# Substitutions in a nanobody against an HPr family phosphocarrier protein

The target is an HPr family phosphocarrier protein from Bacillaceae: MILSQIIVNIPRGLQARNTCRLYVIASSFECNIHIIYKGITCEMDLMDIMNLNVLERDELTLVANGKDEKDAISTLKKFLSEGKFSFNNN

The starting nanobody, numbered sequentially along its chain: QVQLVESGGGVVQPGRSLRLSCAASGSIDSILRMGWYRQAPGKQRELVASILVEYGVPNYADSVKGRFTISRDNSKNTMYLQMNSLKPEDTAVYYCYAESDDGDDEYSLALYLYWGQGTQVTVSS

Folding the sequences together gives this model.
Amino acid sequence: MILSQIIVNIPRGLQARNTCRLYVIASSFECNIHIIYKGITCEMDLMDIMNLNVLERDELTLVANGKDEKDAISTLKKFLSEGKFSFNNN
Amino acid sequence: QVQLVESGGGVVQPGRSLRLSCAASGSIDSILRMGWYRQAPGKQRELVASILVEYGVPNYADSVKGRFTISRDNSKNTMYLQMNSLKPEDTAVYYCYAESDDGDDEYSLALYLYWGQGTQVTVSS
């Protein structure tokens, strides 16, 4: 089991489209993944994550437990901290 | 809109290999994940393998782990499924699929599923 505290650094935080992207990424791993945000534990469910109302620059904790927990945390951290899911023109 | 075209199916003996291809066209920059489902006669469609497009992270059904390998060629927008050590229980129609947000409005929760027409894989002795 891995717990990782992450500062969300994607425009508009975990709103609609970003939540869909988070869900797609998380569902690609076999391990169990959930979010802890402001004391609320949230499973990887699209509407439940939306209802957390996670904003840009908020802190959350990712919890991953399973065979691929390291890869899951690494990939989700890249998404949440770097916002990469489109071509990067930098 | 995304269009998917599969190829590479066929009839082979147990223990042999096949390589499936899936070419994507259209709004491909909005594709989040691609992969294959399969459906044997009288059974429900089941996930075989998927890959996160941006990150290259694969996922496999337990029944194919160690035998099948999913990969992508970014330059050709083509996804491959290398199927080694084929067994009779791998006999099915294999469908390429893609999950996309279609470049929808950033406030949309919509995810769209696109399917190819399917390619038959038959493993028989």
């Amino acid at each position: 089991m891995i717990l990782s505290q992450i500062i969300v650094n994607i425009p508009r935080g975990l709103q609609a489209r970003n939540t869909c992207r988070l869900y797609v990424i998380a569902s690609s791993f076999e391990c169990n993944i959930h979010i802890i945000y402001k004391g609320i534990t949230c499973e990887m469910d699209l509407m439940d994550i939306m209802n957390l109302n996670v904003l840009e620059r908020d802190e959350l904790t990712l919890v991953a437990n399973g065979k691929d927990e390291k890869d899951a945390i690494s990939t989700l951290k890249k998404f949440l901290s770097e916002g990469k899911f489109s071509f990067n023109n930098n | 809109q995304v269009q998917l075209v599969e190829s590479g199916g066929g009839v082979v003996q147990p223990g042999r290999s096949l390589r499936l291809s899936c070419a994507a066209s259209g709004s491909i920059d909005s594709i989040l994940r691609m992969g294959w489902y399969r459906q044997a006669p009288g059974k429900q469609r089941e996930l075989v393998a998927s890959i996160l497009v941006e990150y290259g992270v694969p996922n496999y059904a337990d029944s194919v782990k160690g035998r099948f390998t999913i990969s992508r060629d970014n330059s050709k927008n083509t996804m491959y499924l290398q199927m080694n050590s084929l067994k009779p229980e791998d006999t099915a129609v294999y469908y390429c699929y893609a999950e996309s947000d279609d470049g929808d409005d950033e406030y949309s929760l919509a995810l769209y599923l696109y399917w190819g027409q399917g390619t038959q894989v038959t493993v028989s002795s």

Every structure and every effect on binding described here comes from computation, not from measurement.

## D101K

What does reversing a charge in the binder's CDR3 do? D101K scores far below the starting design, which remains the incumbent. D101 forms salt bridges with the target's R17 and R21, whereas the lysine variant cannot be placed reliably on the target. A positive side chain beside these arginines probably turns attraction into repulsion.

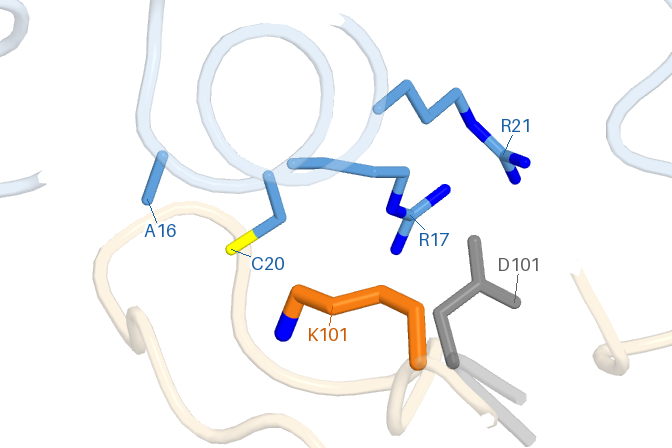
D101K near the target's R17 and R21, with the old side chain gray, the new one orange and target residues blue. The close-ups each come from a single predicted structure, whose polar contacts are dashed; some don't hold up in repeat predictions, and the text doesn't count them.

## E106K and A110V

How does another CDR3 charge reversal, E106K, fare alongside A110V? The pair scores above the incumbent, and both substitutions are kept. K106 gives up a salt bridge with the target's R12 but still packs against it despite the like charge, keeps the backbone hydrogen bond to R17 and reaches N90. V110, like the alanine, only grazes the target's C20. Meanwhile, the target's R17 trades its salt bridge with binder D101 for a hydrogen bond to the backbone of D102. Neither substitution can be credited alone.

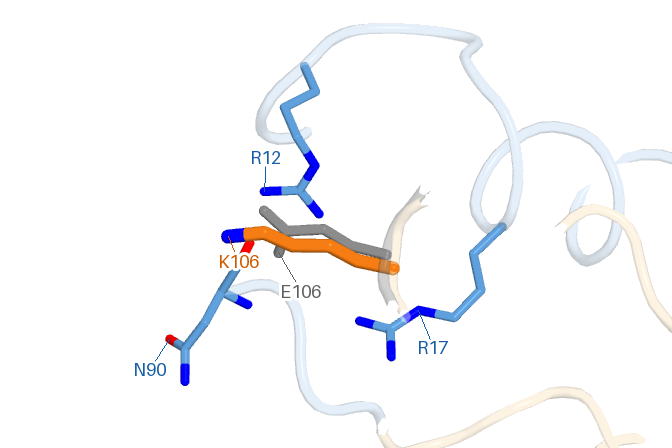
E106K beside the target's R12, R17 and N90.

## R33K and K106D

What if CDR1 takes R33K while K106D returns an acid to CDR3? The design scores below the incumbent and is dropped. K33 loses arginine's hydrogen bond to the backbone of the target's V24. D106 forms salt bridges with the target's R12 and R17 but leaves N90, and R17 switches from binder D102 back to D101. Added salt bridges evidently do not guarantee better predicted binding.

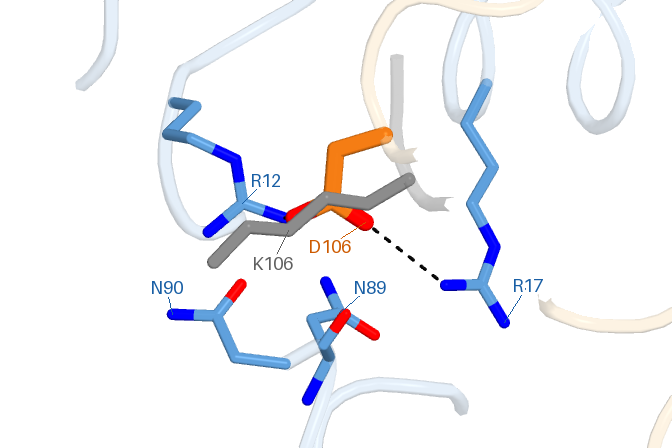
K106D among the target's R12, R17, N89 and N90.

## L32M

Does it matter whether CDR1 carries leucine or methionine at position 32? L32M scores far below the incumbent. Both side chains lie against the target's R21, V24 and F87, so the contacts do not explain the drop. Perhaps branched leucine fits this surface more snugly than the longer, more flexible methionine.

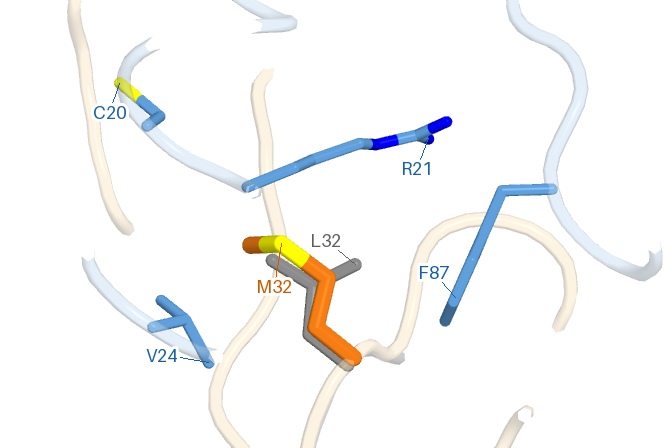
L32M with the target's R21, V24 and F87.

## L32T

And threonine at the same position? With L32T, the design scores far below the incumbent. No dependable arrangement of the complex emerges. Threonine is shorter and more polar, and probably cannot replace leucine's packing against the target's V24, F87 and the hydrocarbon stretch of R21.

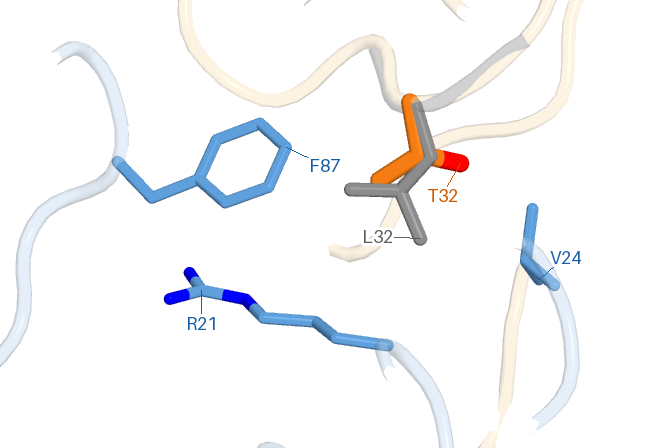
L32T laid onto the incumbent's pose, near the target's R21, V24 and F87.

## D105N

What comes of exchanging an acid for its amide in CDR3? D105N scores above the incumbent and is carried forward. Aspartate and asparagine both merely brush the target's R17, and binder Y107 stops packing against the target's R12. The substitution removes a charge while preserving size, but the contacts offer no clear reason for the gain.

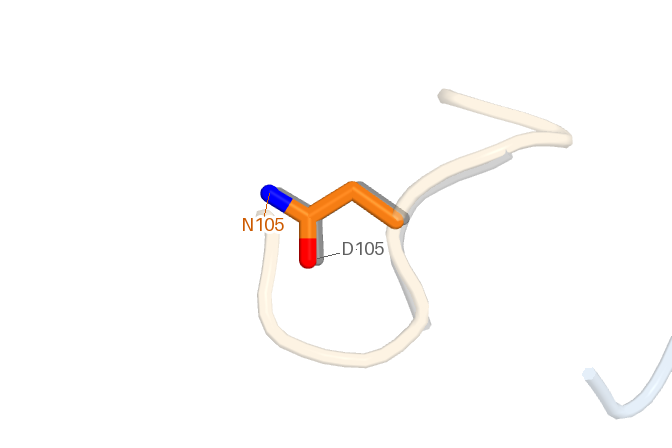
D105N, with no target residue close enough to be drawn.

## L32D and E54N

How do L32D in CDR1 and E54N in CDR2 perform together? They score far below the incumbent. The modelled complex becomes too uncertain to read. Previously, L32 met the target's R21, V24 and F87, while E54 lay along F85, S86 and F87 and hydrogen-bonded to S86. Burying aspartate against nonpolar groups is plausibly costly, although the effects of the two substitutions cannot be separated.

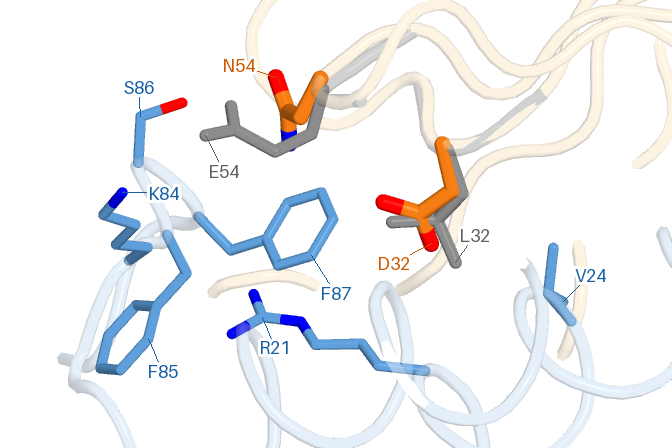
L32D and E54N laid onto the incumbent's pose, near the target's R21, V24, F85, S86 and F87.

## Y107K

What happens when lysine replaces a CDR3 tyrosine? Y107K scores far below the incumbent. Y107 only skims the target's R12 and A16, and K107 skims A16 alone. The larger changes occur elsewhere: binder L32 loses the target's F87, and binder E54 loses packing and a hydrogen bond with S86, while binder L109 and L111 gain the target's T19 and Y23, respectively. The tyrosine may therefore support the loop's shape or the binder's orientation.

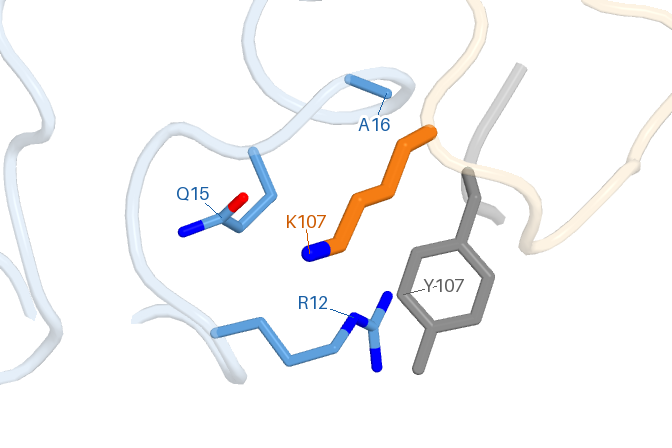
Y107K near the target's R12, Q15 and A16.

## L32A

Where does trimming the CDR1 leucine to alanine leave the design? L32A scores far below the incumbent. A32 still touches the target's R21 and V24 but no longer reaches F87. Binder E54, Y55 and D102 lose hydrogen bonds, and new contacts from binder S30 and L109 apparently do not compensate. A methyl group seems too small for this site.

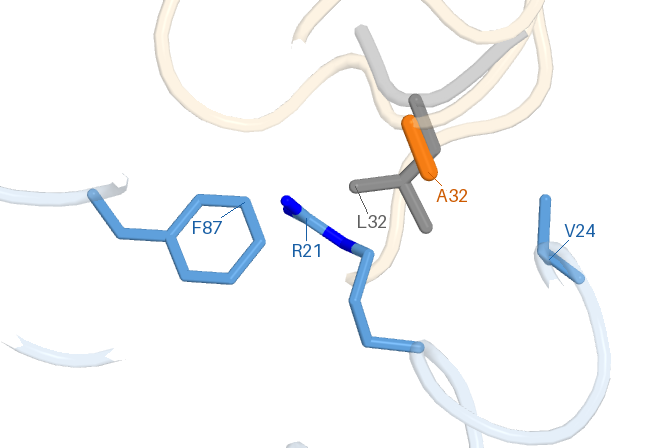
L32A facing the target's R21, V24 and F87.

## L32V and V57I

What about two exchanges among branched residues, L32V in CDR1 and V57I in CDR2? This combination scores far below the incumbent. V32 retains the target's V24 and F87 but loses R21, while I57 rests on F29 just as valine did. Binder D102 also loses its bond to the target's R17, and binder K106 leaves N90. The other results at position 32 cast suspicion on L32V, but V57I is not tested alone.

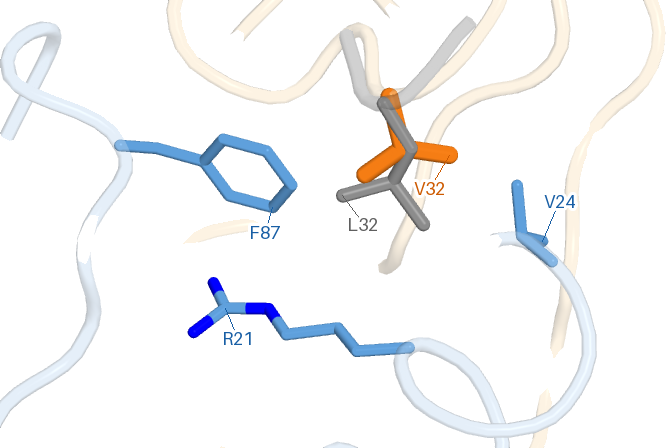
L32V beside the target's R21, V24 and F87.

## K106P

How does proline fare at CDR3 position 106? K106P scores above the incumbent and takes its place. P106 preserves the packing against the target's R12 and N90 and the backbone hydrogen bond with R17, and binder Y107 settles against R12 again. Proline removes the positive charge beside R12 and restricts the backbone, so reduced repulsion, a steadier loop or both may explain the gain.

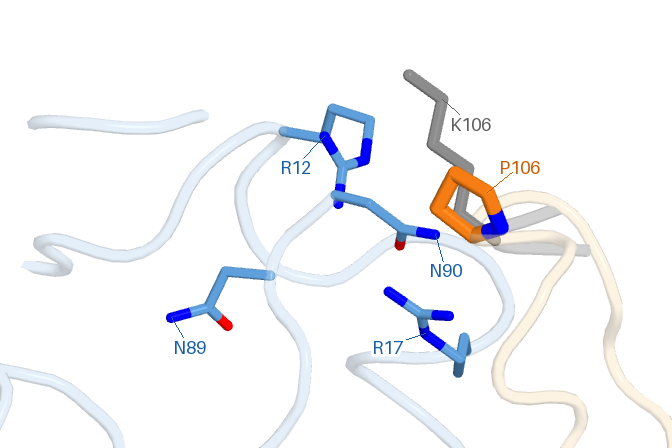
K106P among the target's R12, R17, N89 and N90.

## E54Y

What does an aromatic ring do at CDR2 position 54? E54Y scores about level with the incumbent and is not kept. Tyrosine gives up glutamate's hydrogen bonds to the target's S86 but packs along K84 through F87. Binder L32 shifts from the target's F87 to F85, binder Y55 gains a hydrogen bond to the F79 backbone, and binder G103 loses one to N88. Gains and losses appear to cancel.

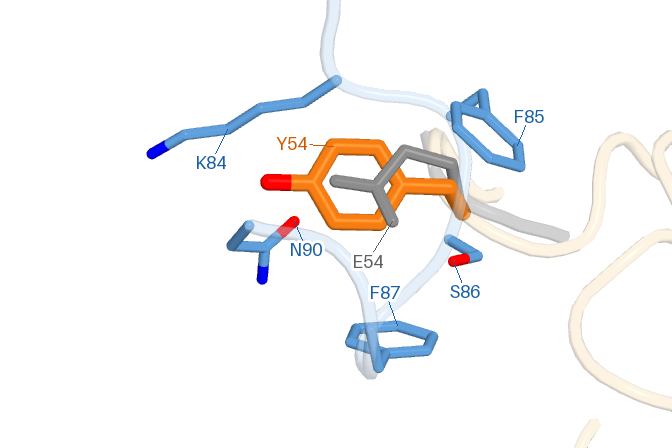
E54Y along the target's K84, F85, S86 and F87.

## Y55N

Next door in CDR2, what follows from replacing tyrosine with asparagine? Y55N scores far below the incumbent. The Y55 ring sits against the target's I25, T75 and F87, and without it the prediction yields no trustworthy placement. A small polar amide probably cannot cover this largely nonpolar patch.

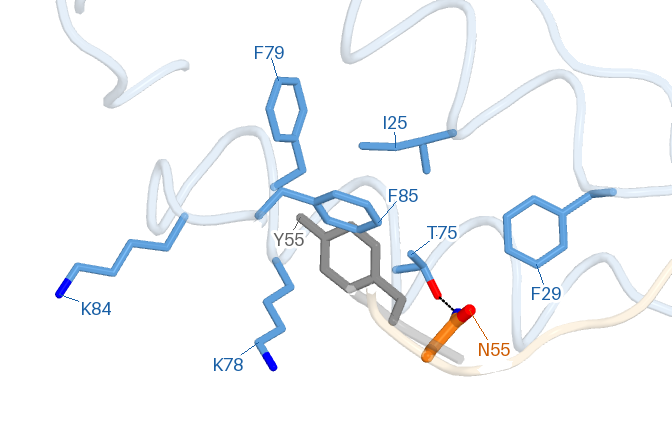
Y55N with target residues including I25, T75 and F79.

## D104W

Does a bulky tryptophan at CDR3 position 104 change anything? D104W scores about the same as the incumbent, so aspartate stays. Either residue makes only glancing contact with the target's R17 and N90. The extra bulk presumably finds no surface to settle on.

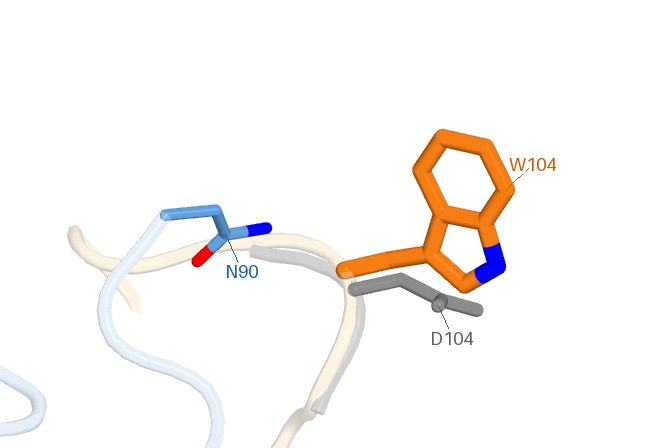
D104W near the target's N90.

## R33K

How does the CDR1 substitution R33K behave by itself? It scores roughly even with the incumbent, which keeps its arginine. Lysine loses the hydrogen bond to the backbone of the target's V24 but still packs there and bonds to S27 and S28. Binder E99 also replaces binder L52 against V24. This points toward K106D as the cause of the earlier pair's decline, although the incumbent has changed since then.

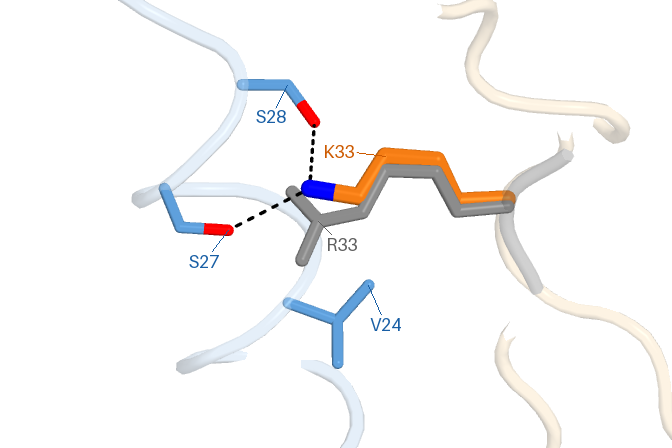
R33K beside the target's V24, S27 and S28.

## V57Y

What results from enlarging CDR2's V57 to tyrosine? V57Y scores on a par with the incumbent and is not adopted. Y57 keeps valine's contact with the target's F29 and extends to D71. There seems to be room for a ring, but the added contact brings no clear predicted benefit.

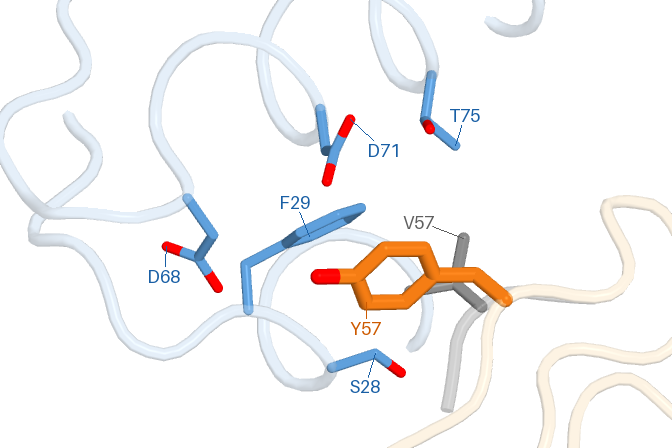
V57Y with target residues including F29 and D71.

## E54G and L109R

How does the binder respond to E54G in CDR2 with L109R in CDR3? The design scores below the incumbent. G54 has no stable contact where glutamate engaged the target's F85, S86 and F87. R109 keeps the target's A16 and M50 but loses C20 and L46, plausibly because a charged group suits this hydrophobic patch poorly. Either substitution, or both, could be responsible.

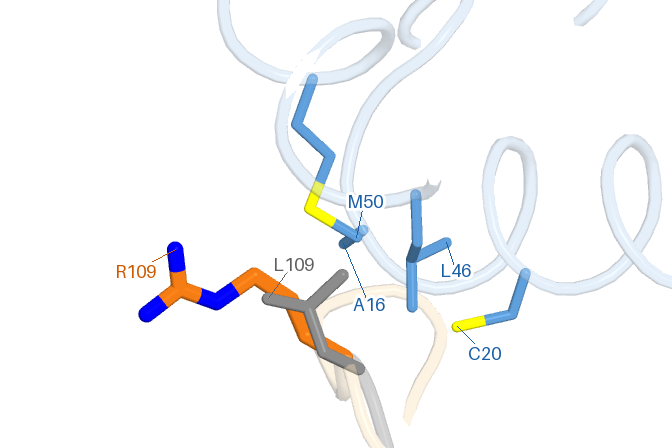
L109R among the target's A16, C20, L46 and M50.

## What this target wants from a binder

The best design carries D105N, E106P (by way of lysine) and A110V, all in CDR3. It scores far above the start, and its interface is predicted with confidence.

Its sequence is: QVQLVESGGGVVQPGRSLRLSCAASGSIDSILRMGWYRQAPGKQRELVASILVEYGVPNYADSVKGRFTISRDNSKNTMYLQMNSLKPEDTAVYYCYAESDDGDNPYSLVLYLYWGQGTQVTVSS

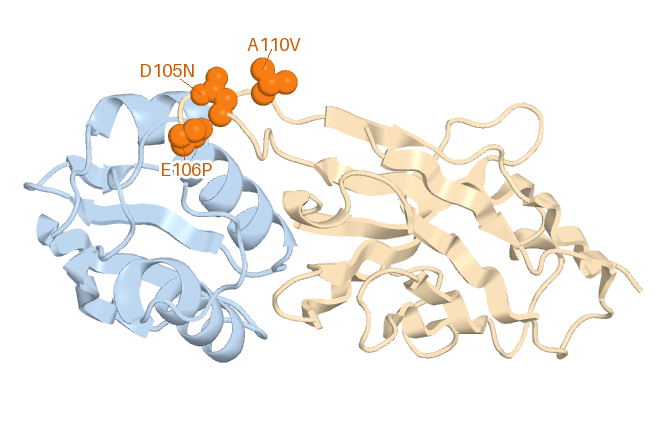
The final complex, with the target pale blue, the binder pale orange and side chains that differ from the start as orange spheres.

The predictions favor well-fitted hydrophobic side chains at the heart of the interface: leucine at binder position 32 against the target's R21, V24 and F87, and tyrosine at 55 against I25, T75 and F87. Leucine at 109 also appears suited to the target's A16, C20, L46 and M50, though that evidence comes from a paired substitution.

In CDR3, they favor aspartate at 101 facing the target's R21, neutral asparagine at 105, and tyrosine at 107 despite its modest contact. Position 106 does best with proline, which keeps the backbone bond to the target's R17 without needing a salt bridge. Elsewhere the binder has some latitude: 33 accepts arginine or lysine, 54 glutamate or tyrosine, and 57 and 104 tolerate aromatic rings without gain.

The changes to avoid, by these predictions, are replacing L32 even with a similar residue, shrinking Y55 to a small polar side chain, and placing lysine at 101 or 107.